The target was shikimate kinase from Planctomycetota: MSQPATDHGRPTTDRLFLMGYRGTGKSTVARLVAEGLDWEHVDADDEVERVAGKAIRDLFAEQGEPAFRDLEERVVAELALRQKTVVALGGGAVLRPANRECLKQAGPVVWLTAAPDTIAKRLEQDASTASRRPSLTGGSVLEEIVEVLAVREPLYRECATLVVDTEGKSAPQVAAEILSNLTHA

The starting minibinder was: MSLEESIREAGKRVLKFFGGIPENMEKEYEESKDKEKTGEELKRQIIAMTHDFFEWFDGTEEEYEQVYELLDMLKSSNFKEILDFFKSLL

The predicted pose of the binder on its target:
Amino acid sequence: MSQPATDHGRPTTDRLFLMGYRGTGKSTVARLVAEGLDWEHVDADDEVERVAGKAIRDLFAEQGEPAFRDLEERVVAELALRQKTVVALGGGAVLRPANRECLKQAGPVVWLTAAPDTIAKRLEQDASTASRRPSLTGGSVLEEIVEVLAVREPLYRECATLVVDTEGKSAPQVAAEILSNLTHA
Amino acid sequence: MSLEESIREAGKRVLKFFGGIPENMEKEYEESKDKEKTGEELKRQIIAMTHDFFEWFDGTEEEYEQVYELLDMLKSSNFKEILDFFKSLL
């Protein structure tokens, strides 16, 4: 009797992190990947708010960015210990070296990419973004994305186990690509 | 309000939101072997942090315009000048 075939569809890991800038679909893709694995999904920013007992906006206003980043660091460390969980990271989680080291040890980490002008178009369609900055144009949003990504892209690259381009793909297509890569161990 | 006053008012808001200049930036700059390269990297970080401020800031159109004036000044300055500017607000 031949040996059984390799167990297809079983992941080689018990956790997964998704990272990337706003407008790359991290939260939606994280949910879809988790559904495909019958895992939990967690948005790290939601977890920061839960632990803080307040919205991130209020945390910033009352205690500043360092207080948010200190709490984010503790949250990322806790999330890295969970099993059968897909974590959607905040876009700036990679800014702290402790987070980058934590993610590299815990892995795998998927970097969701899109071109800056694609991100700009997706963000312009977001009504909440438009209402916060009514004087902004697509050019100003694009400049912001380019300038922020200039800082963050090297850090995303440092952490990434897998890079998935979201250009021209739906969230289900991106999730399917991630699931396919997780099951080819 | 003069351009200089607008920039200083915006700088106060941004600095308050940051909780002050991150402690390690000045140290990293002073200890670096290549201050020009390190200064440019830290400058990019300050500019990116100022953009992140916009994500969470809820202000008037005039206050947003003042922050854009600040961004223009930051982009035209080197890191030492940026550091001195923020320190002058403390």
């Amino acid at each position: 009797m031949s040996q059984p075939a390799t167990d297809h569809g079983r992941p080689t890991t018990d956790r997964l992190f998704l990272m990337g800038y706003r407008g790359t679909g991290k939260s939606t893709v994280a949910r879809l990947v988790a559904e495909g694995l019958d895992w939990e999904h967690v948005d790290a920013d939601d977890e920061v708010e839960r632990v803080a007992g307040k919205a991130i906006r209020d945390l910033f206003a009352e205690q500043g960015e360092p207080a948010f980043r200190d709490l984010e660091e503790r949250v990322v460390a806790e999330l890295a210990l969970r099993q059968k969980t897909v974590v959607a990271l905040g876009g700036g989680a990679v800014l702290r070296p402790a987070n980058r080291e934590c993610l590299k040890q815990a892995g795998p980490v998927v970097w969701l990419t899109a071109a800056p002008d694609t991100i700009a178009k997706r963000l312009e369609q977001d009504a909440s973004t438009a209402s916060r900055r009514p004087s902004l144009t697509g050019g100003s949003v694009l400049e912001e994305i380019v300038e922020v990504l200039a800082v963050r892209e090297p850090l995303y690259r440092e952490c990434a186990t897998l890079v998935v381009d979201t250009e021209g793909k739906s969230a289900p297509q991106v999730a399917a690509e991630i699931l396919s890569n997780l099951t080819h161990a | 309000m003069s351009l200089e006053e607008s920039i200083r008012e915006a700088g106060k808001r941004v600095l308050k939101f940051f909780g002050g200049i991150p402690e390690n930036m000045e140290k990293e700059y002073e200890e670096s072997k290549d201050k020009e390269k390190t200064g440019e990297e830290l400058k990019r970080q300050i500019i990116a942090m100022t953009h992140d401020f916009f994500e969470w800031f809820d202000g008037t159109e005039e206050e947003y315009e003042q922050v854009y004036e600040l961004l223009d000044m930051l982009k035209s300055s080197n890191f030492k000048e940026i550091l001195d500017f923020f320190k002058s607000l403390l």

All structures and binding outcomes described here were computed, not measured.

The first candidate carried M49L/E65F. The binder's M49, on helix 3, only grazed target E65, while the binder's own E65, on helix 4, had no steady partner. The variant was predicted to bind the target far more strongly than the starting design. L49 settled against target E65, F65 met target L136, and binder I21 gained contact with target P66. Replacing an acid with an aromatic ring beside a leucine plausibly added hydrophobic packing, although neither edit was tested alone. This design became the baseline.

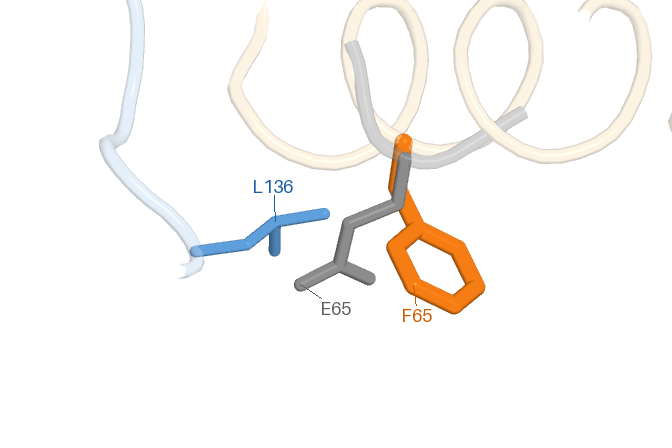
Binder edit E65F beside target L136, with the old side chain in gray, the new one in orange and the target in blue. These views use one predicted model apiece and draw its polar contacts as dashes; the text counts only contacts that most of the models share.

H51Y/D52S changed neighbors on helix 3. Binder H51 lay against target E144 and V148 and hydrogen-bonded to E147, while binder D52 formed a salt bridge with target R152. With H51Y/D52S, predicted binding went down. Y51 lost the hydrogen bond and the V148 contact, S52 offered R152 only a hydrogen bond, and binder K75 lost its bridge to target E147. Weaker polar pairing probably contributed, and the baseline stayed.

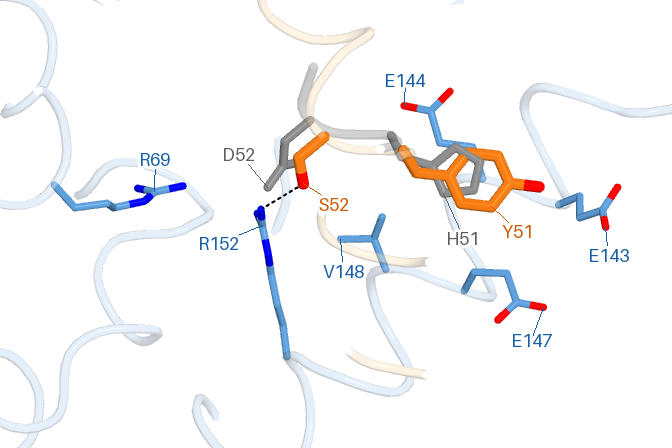
Binder edits H51Y/D52S among target E144, E147, V148 and R152.

In F17N/A48H, the binder's F17, on helix 1, had touched target F60, G64 and E65, and its A48, on helix 3, had touched target V148 and V151. Modelled binding strength seemed far lower than for the baseline. N17 kept the F60 contact and a backbone hydrogen bond to target E65 but covered less of that patch. H48 added contact with target L95 and a hydrogen bond to R152. Lost aromatic packing or crowding near the valines may have outweighed these additions. Neither edit was kept.

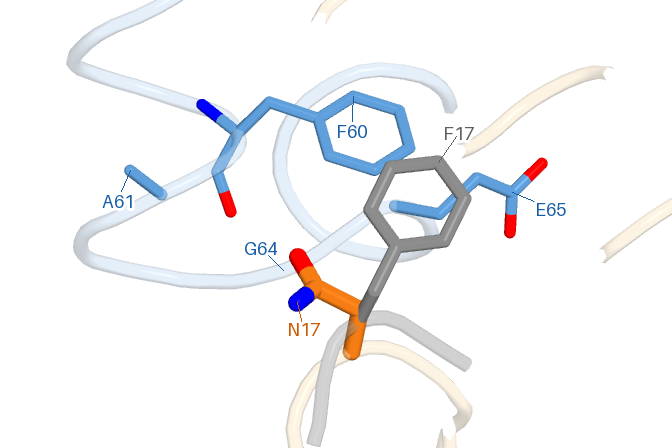
Binder edit F17N with target F60, A61, G64 and E65.

Next came I21K/E55L. Binder I21, on helix 2, rested on target P66. Binder E55, on helix 3, formed a salt bridge with target R22 and a backbone hydrogen bond to R132, though it sat near the like-charged E144. The computed effect on binding was strongly negative. K21 traded the proline for a salt bridge with target E65, and L55 merely leaned on R22. The new charge pair apparently could not repay what was lost, and both edits were dropped.

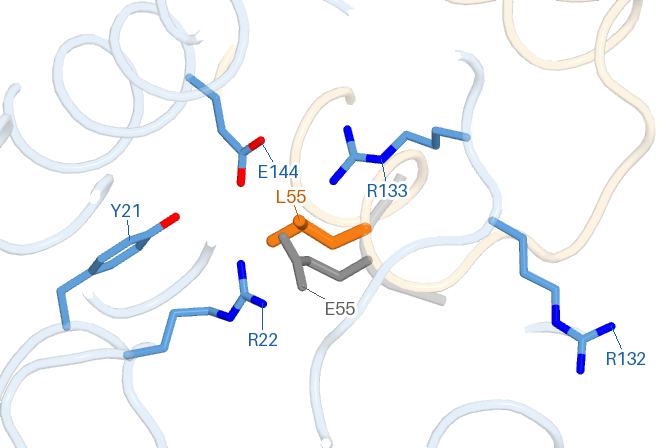
Binder edit E55L with target R22, R132, R133 and E144.

W56G/K80E altered helices 3 and 5. Binder W56 lay across target I56, R57 and F60, whereas binder K80 made no lasting contact. When binding was assessed, the variant was predicted to hold the target more strongly than the baseline did. G56 only skimmed the surface and E80 had no steady partner, but binder E55 now packed against target F60 instead of R22. Removing the bulky ring may have let its neighbor fit better, although a contribution from K80E could not be excluded. Both edits entered the baseline.

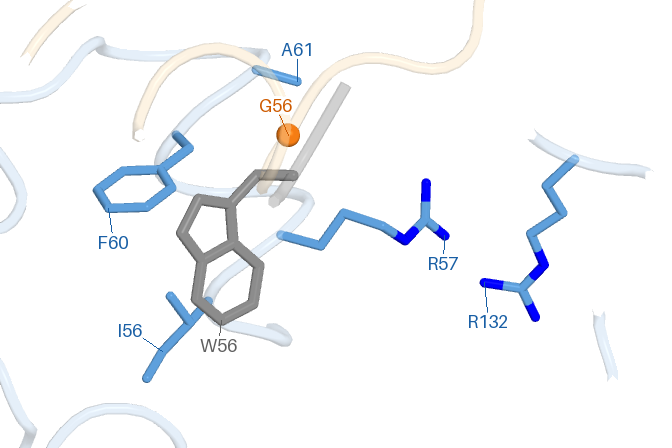
Binder edit W56G with target I56, R57, F60 and A61.

F18K replaced a helix 1 residue that only brushed target P66. Predicted binding went down sharply, and the variant could not be placed reliably on the target. So light a contact did not explain the loss. The phenylalanine may instead have supported the binder's own fold, a role that suits a charged lysine poorly. F18 was retained.

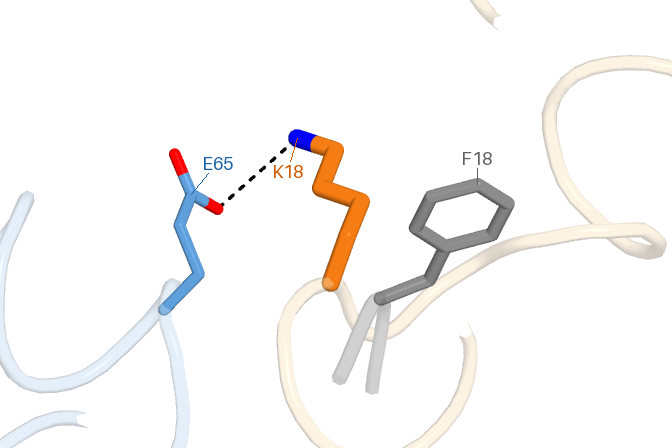
Binder edit F18K near target E65.

In F54L/E61D, binder F54 on helix 3 had rested against target R133, and binder E61 on helix 4 against target P134. Computed binding strength seemed about level with the baseline. L54 made a backbone hydrogen bond to R133 in place of the packing, and D61 still reached P134. Both edits preserved the general character of the side chain, which may explain the tolerance. Neither was carried forward.

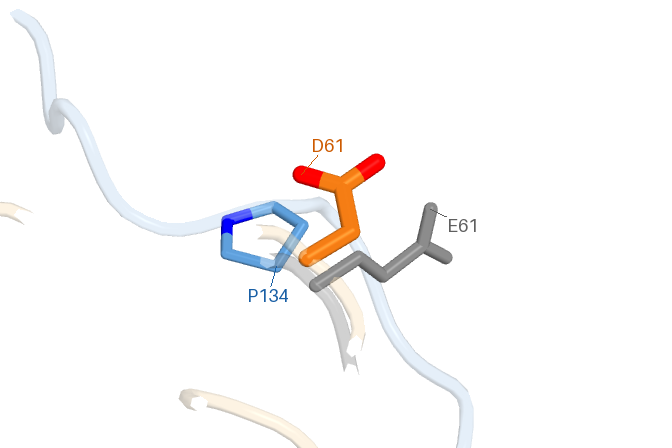
Binder edit E61D beside target P134.

G56Y placed an aromatic ring on helix 3, where the glycine had scarcely reached target R57, F60 and A61. Its predicted effect on binding was negative. Y56 covered target I56, R57 and F60, as the tryptophan once had, and binder E55 lost its contact with F60. This single edit supported the idea that bulk here displaced a more useful interaction, even while adding contacts of its own. The glycine stayed.

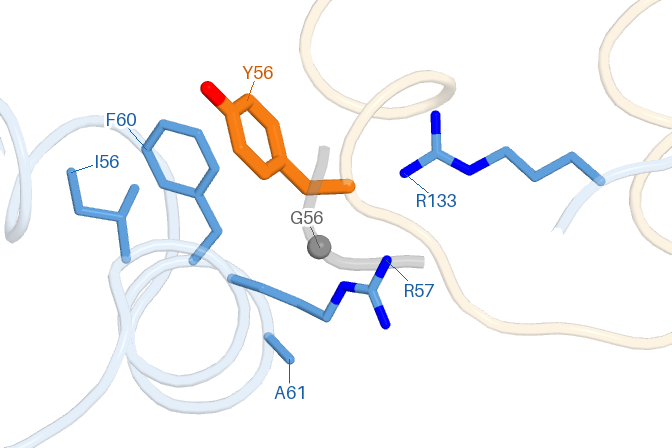
Binder edit G56Y with target I56, R57, F60 and A61.

K75R exchanged one basic residue for another on helix 4, where the lysine formed salt bridges with target E143 and E147. The variant was predicted to bind more strongly than the baseline. R75 bridged the same glutamates, so no new partner accounted for the gain. Arginine's longer reach and broad guanidinium group may have engaged the acids with better geometry. K75R joined the baseline.

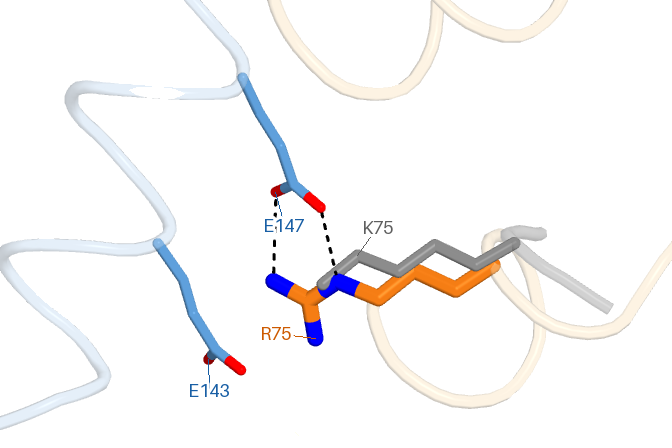
Binder edit K75R with target E143 and E147.

I47H/F57W involved binder I47, on helix 3 against target E147, and binder F57, a loop residue in marginal contact with target R57. With this pair, computed binding fell steeply, and no dependable bound arrangement emerged. A polar histidine might have spoiled local packing, or the larger tryptophan might have strained the loop, but the two possibilities could not be separated. The baseline was unchanged.

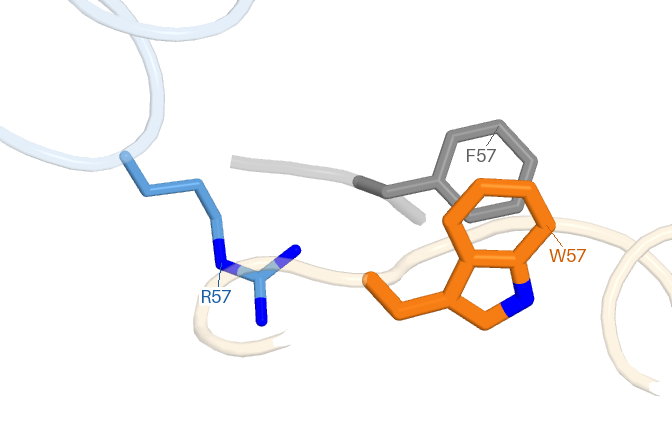
Binder edit F57W near target R57, with the variant laid onto the baseline's pose.

R44A shortened a helix 3 side chain that lightly touched target A150 and V151. Predicted binding strength seemed much the same as for the baseline. A44 still grazed V151. The arginine had formed no salt bridge with the target, so its charge and length probably contributed little there. The edit was not adopted.

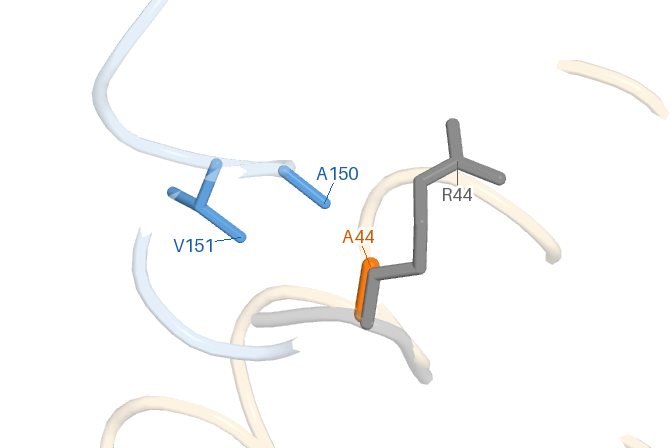
Binder edit R44A with target A150 and V151.

D52N/E61A neutralized two binder acids: D52, paired with target R152, and E61, resting on target P134. The modelled effect on binding was strongly negative. N52 made a hydrogen bond in place of the salt bridge, A61 still touched P134, and binder I21 lost target P66. Asparagine has nearly the shape of aspartate without its charge, so the missing ion pair was a likely cause, though E61A may have shared in the loss. Both acids were kept.

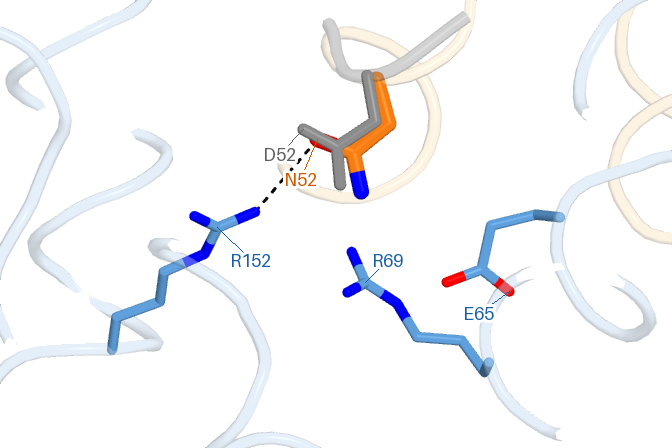
Binder edit D52N with target E65, R69 and R152.

F57Q/R75D changed the binder's loop phenylalanine, which skirted target R57, and its arginine that bridged target E143 and E147. The variant was predicted to bind far less strongly than the baseline, and its position on the target was uncertain. An aspartate facing these glutamates would be expected to repel them, while the glutamine may also have unsettled the loop. The candidate was set aside.

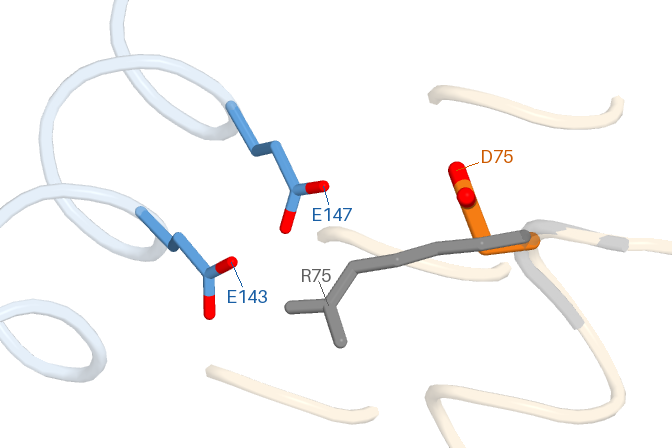
Binder edit R75D with target E143 and E147, superimposed on the baseline's pose.

D58W altered the loop between helices 3 and 4, where the aspartate made only glancing contact with target R57. Here, predicted binding went down. W58 lay against R57, but binder I21 lost contact with target P66. The large ring may have shifted the binder, or removing a negative charge near the arginine may have cost more than the packing returned. D58 remained.

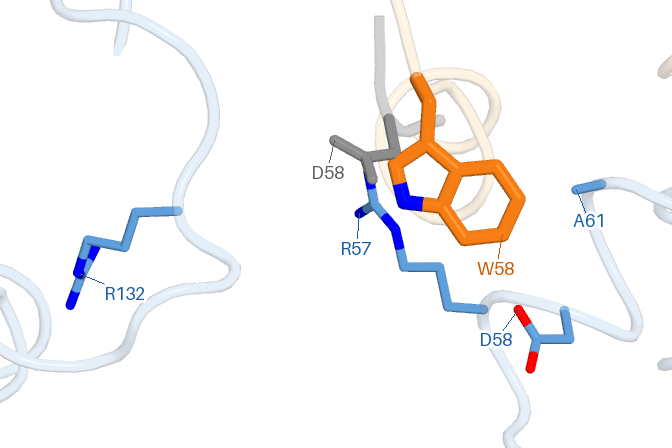
Binder edit D58W with target R57, D58, A61 and R132.

In E55V/Y68F, binder E55 had formed salt bridges with target R22 and R133 and touched F60, while binder Y68, on helix 4, had rested on target L136. Computed binding strength seemed far lower than for the baseline, and no trustworthy complex was obtained. Valine could not pair with the arginines, a plausible cause that also fitted the earlier candidate containing E55L. The value of the tyrosine hydroxyl remained unknown, and neither edit was kept.

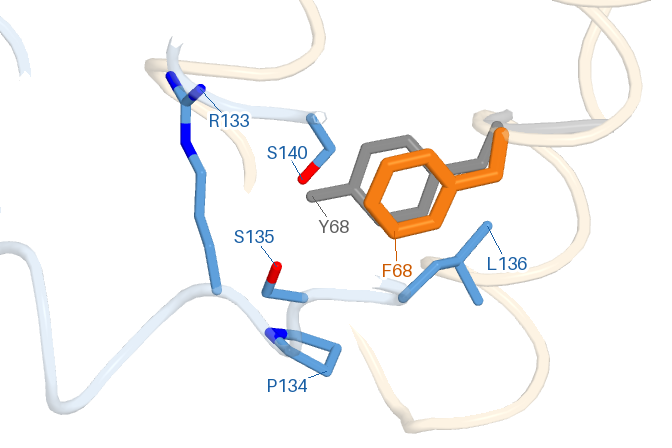
Binder edit Y68F with target P134, L136 and S140, overlaid on the baseline's pose.

F17R/R75Y replaced the binder's ring against target F60, G64 and E65, along with its arginine facing target E143 and E147. The predicted effect on binding was strongly negative, and the bound geometry could not be established with confidence. The pair probably disturbed separate anchors at once, putting a charge where a ring had packed and a neutral ring where a charge had paired. The baseline stood.

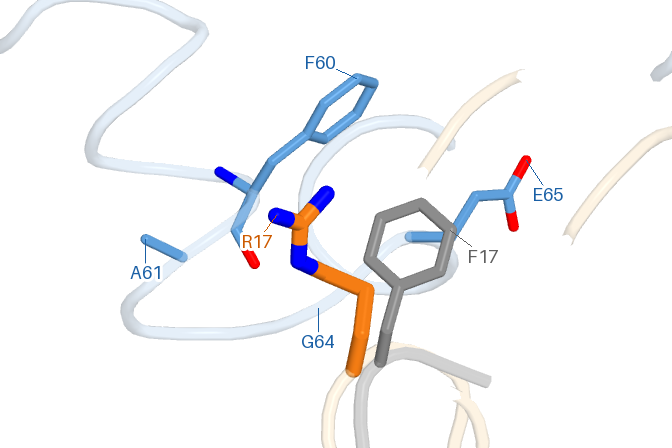
Binder edit F17R with target F60, A61, G64 and E65, placed in the baseline's pose.

G56M/F65I changed binder G56, just within reach of target R57, F60 and A61, and binder F65, which lay on target P134 and L136. The variant was expected to bind less strongly than the baseline. M56 pressed against R57 and F60, and binder E55 again lost F60. I65 had no steady partner, and binder Y68 moved from target L136 to S140. Both added bulk at binder position 56 and shorter reach at 65 plausibly hurt, and the edits were dropped.

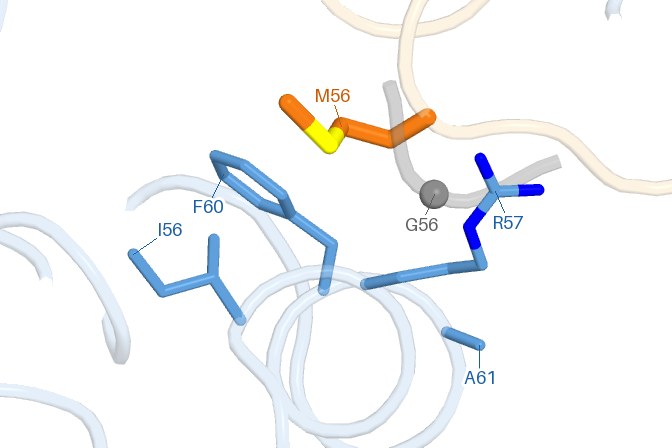
Binder edit G56M with target I56, R57, F60 and A61.

H51A trimmed the helix 3 histidine that touched target E144 and V148 and hydrogen-bonded to E147. Predicted binding dropped sharply. A51 retained only the E144 contact, and binder Q45 lost target V151. Made alone, this edit showed that the histidine mattered, probably because it combined close packing with a well-placed hydrogen bond, which the earlier tyrosine had also failed to reproduce. H51 was kept.

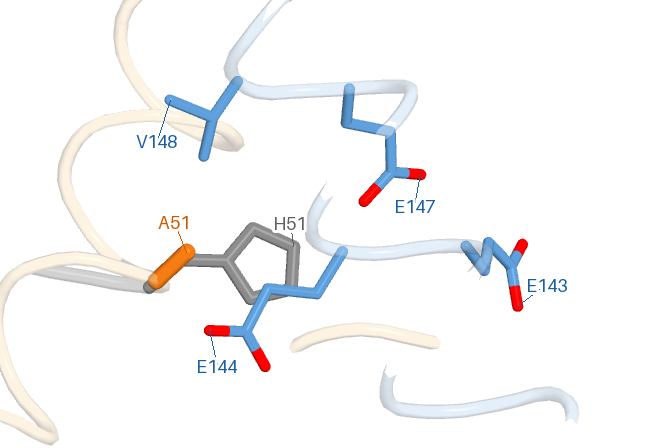
Binder edit H51A with target E143, E144, E147 and V148.

The best design overall carried M49L/W56G/E65F/K75R/K80E. It had a confidently modelled interface and was predicted to bind far more strongly than the starting design.

Its sequence was: MSLEESIREAGKRVLKFFGGIPENMEKEYEESKDKEKTGEELKRQIIALTHDFFEGFDGTEEEYFQVYELLDMLRSSNFEEILDFFKSLL

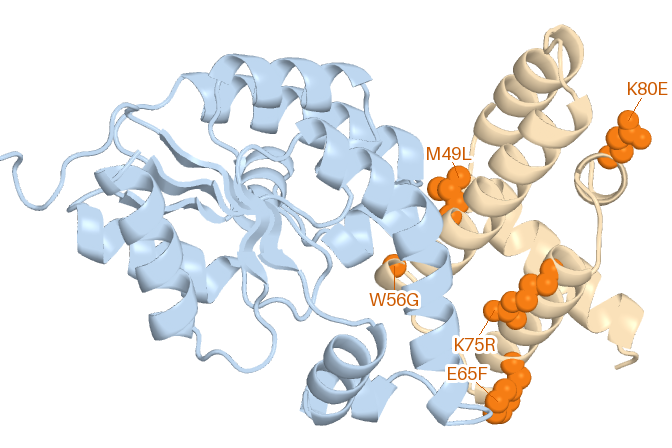
The whole final complex, with the target in pale blue, the binder in pale orange and side chains that differ from the start as orange spheres.

The predictions favored a binder that answered this target's charges with opposite ones. That meant an aspartate at binder position 52 for target R152, a glutamate at 55 for target R22 and R133, and a basic residue at 75, preferably arginine, for target E143 and E147. Histidine was favored at binder position 51, against target E144, E147 and V148. Nonpolar contacts completed the interface: binder F17 on target F60 and G64, binder I21 on target P66, binder L49 against target E65, the binder's small A48 against target V148 and V151, and the binder's aromatic F65 and Y68 on the target loop around L136.

Single edits gave the clearest support for binder F18, H51, G56 and R75, while the other preferences rested on paired edits and modelled contacts. R44A and the conservative F54L/E61D were tolerated. The predictions disfavored neutralizing or reversing the paired charges, adding bulk at binder positions 56 or 58, and putting charged or polar residues in place of the binder's phenylalanines at 17, 18 and possibly 57, even where those rings hardly met the target.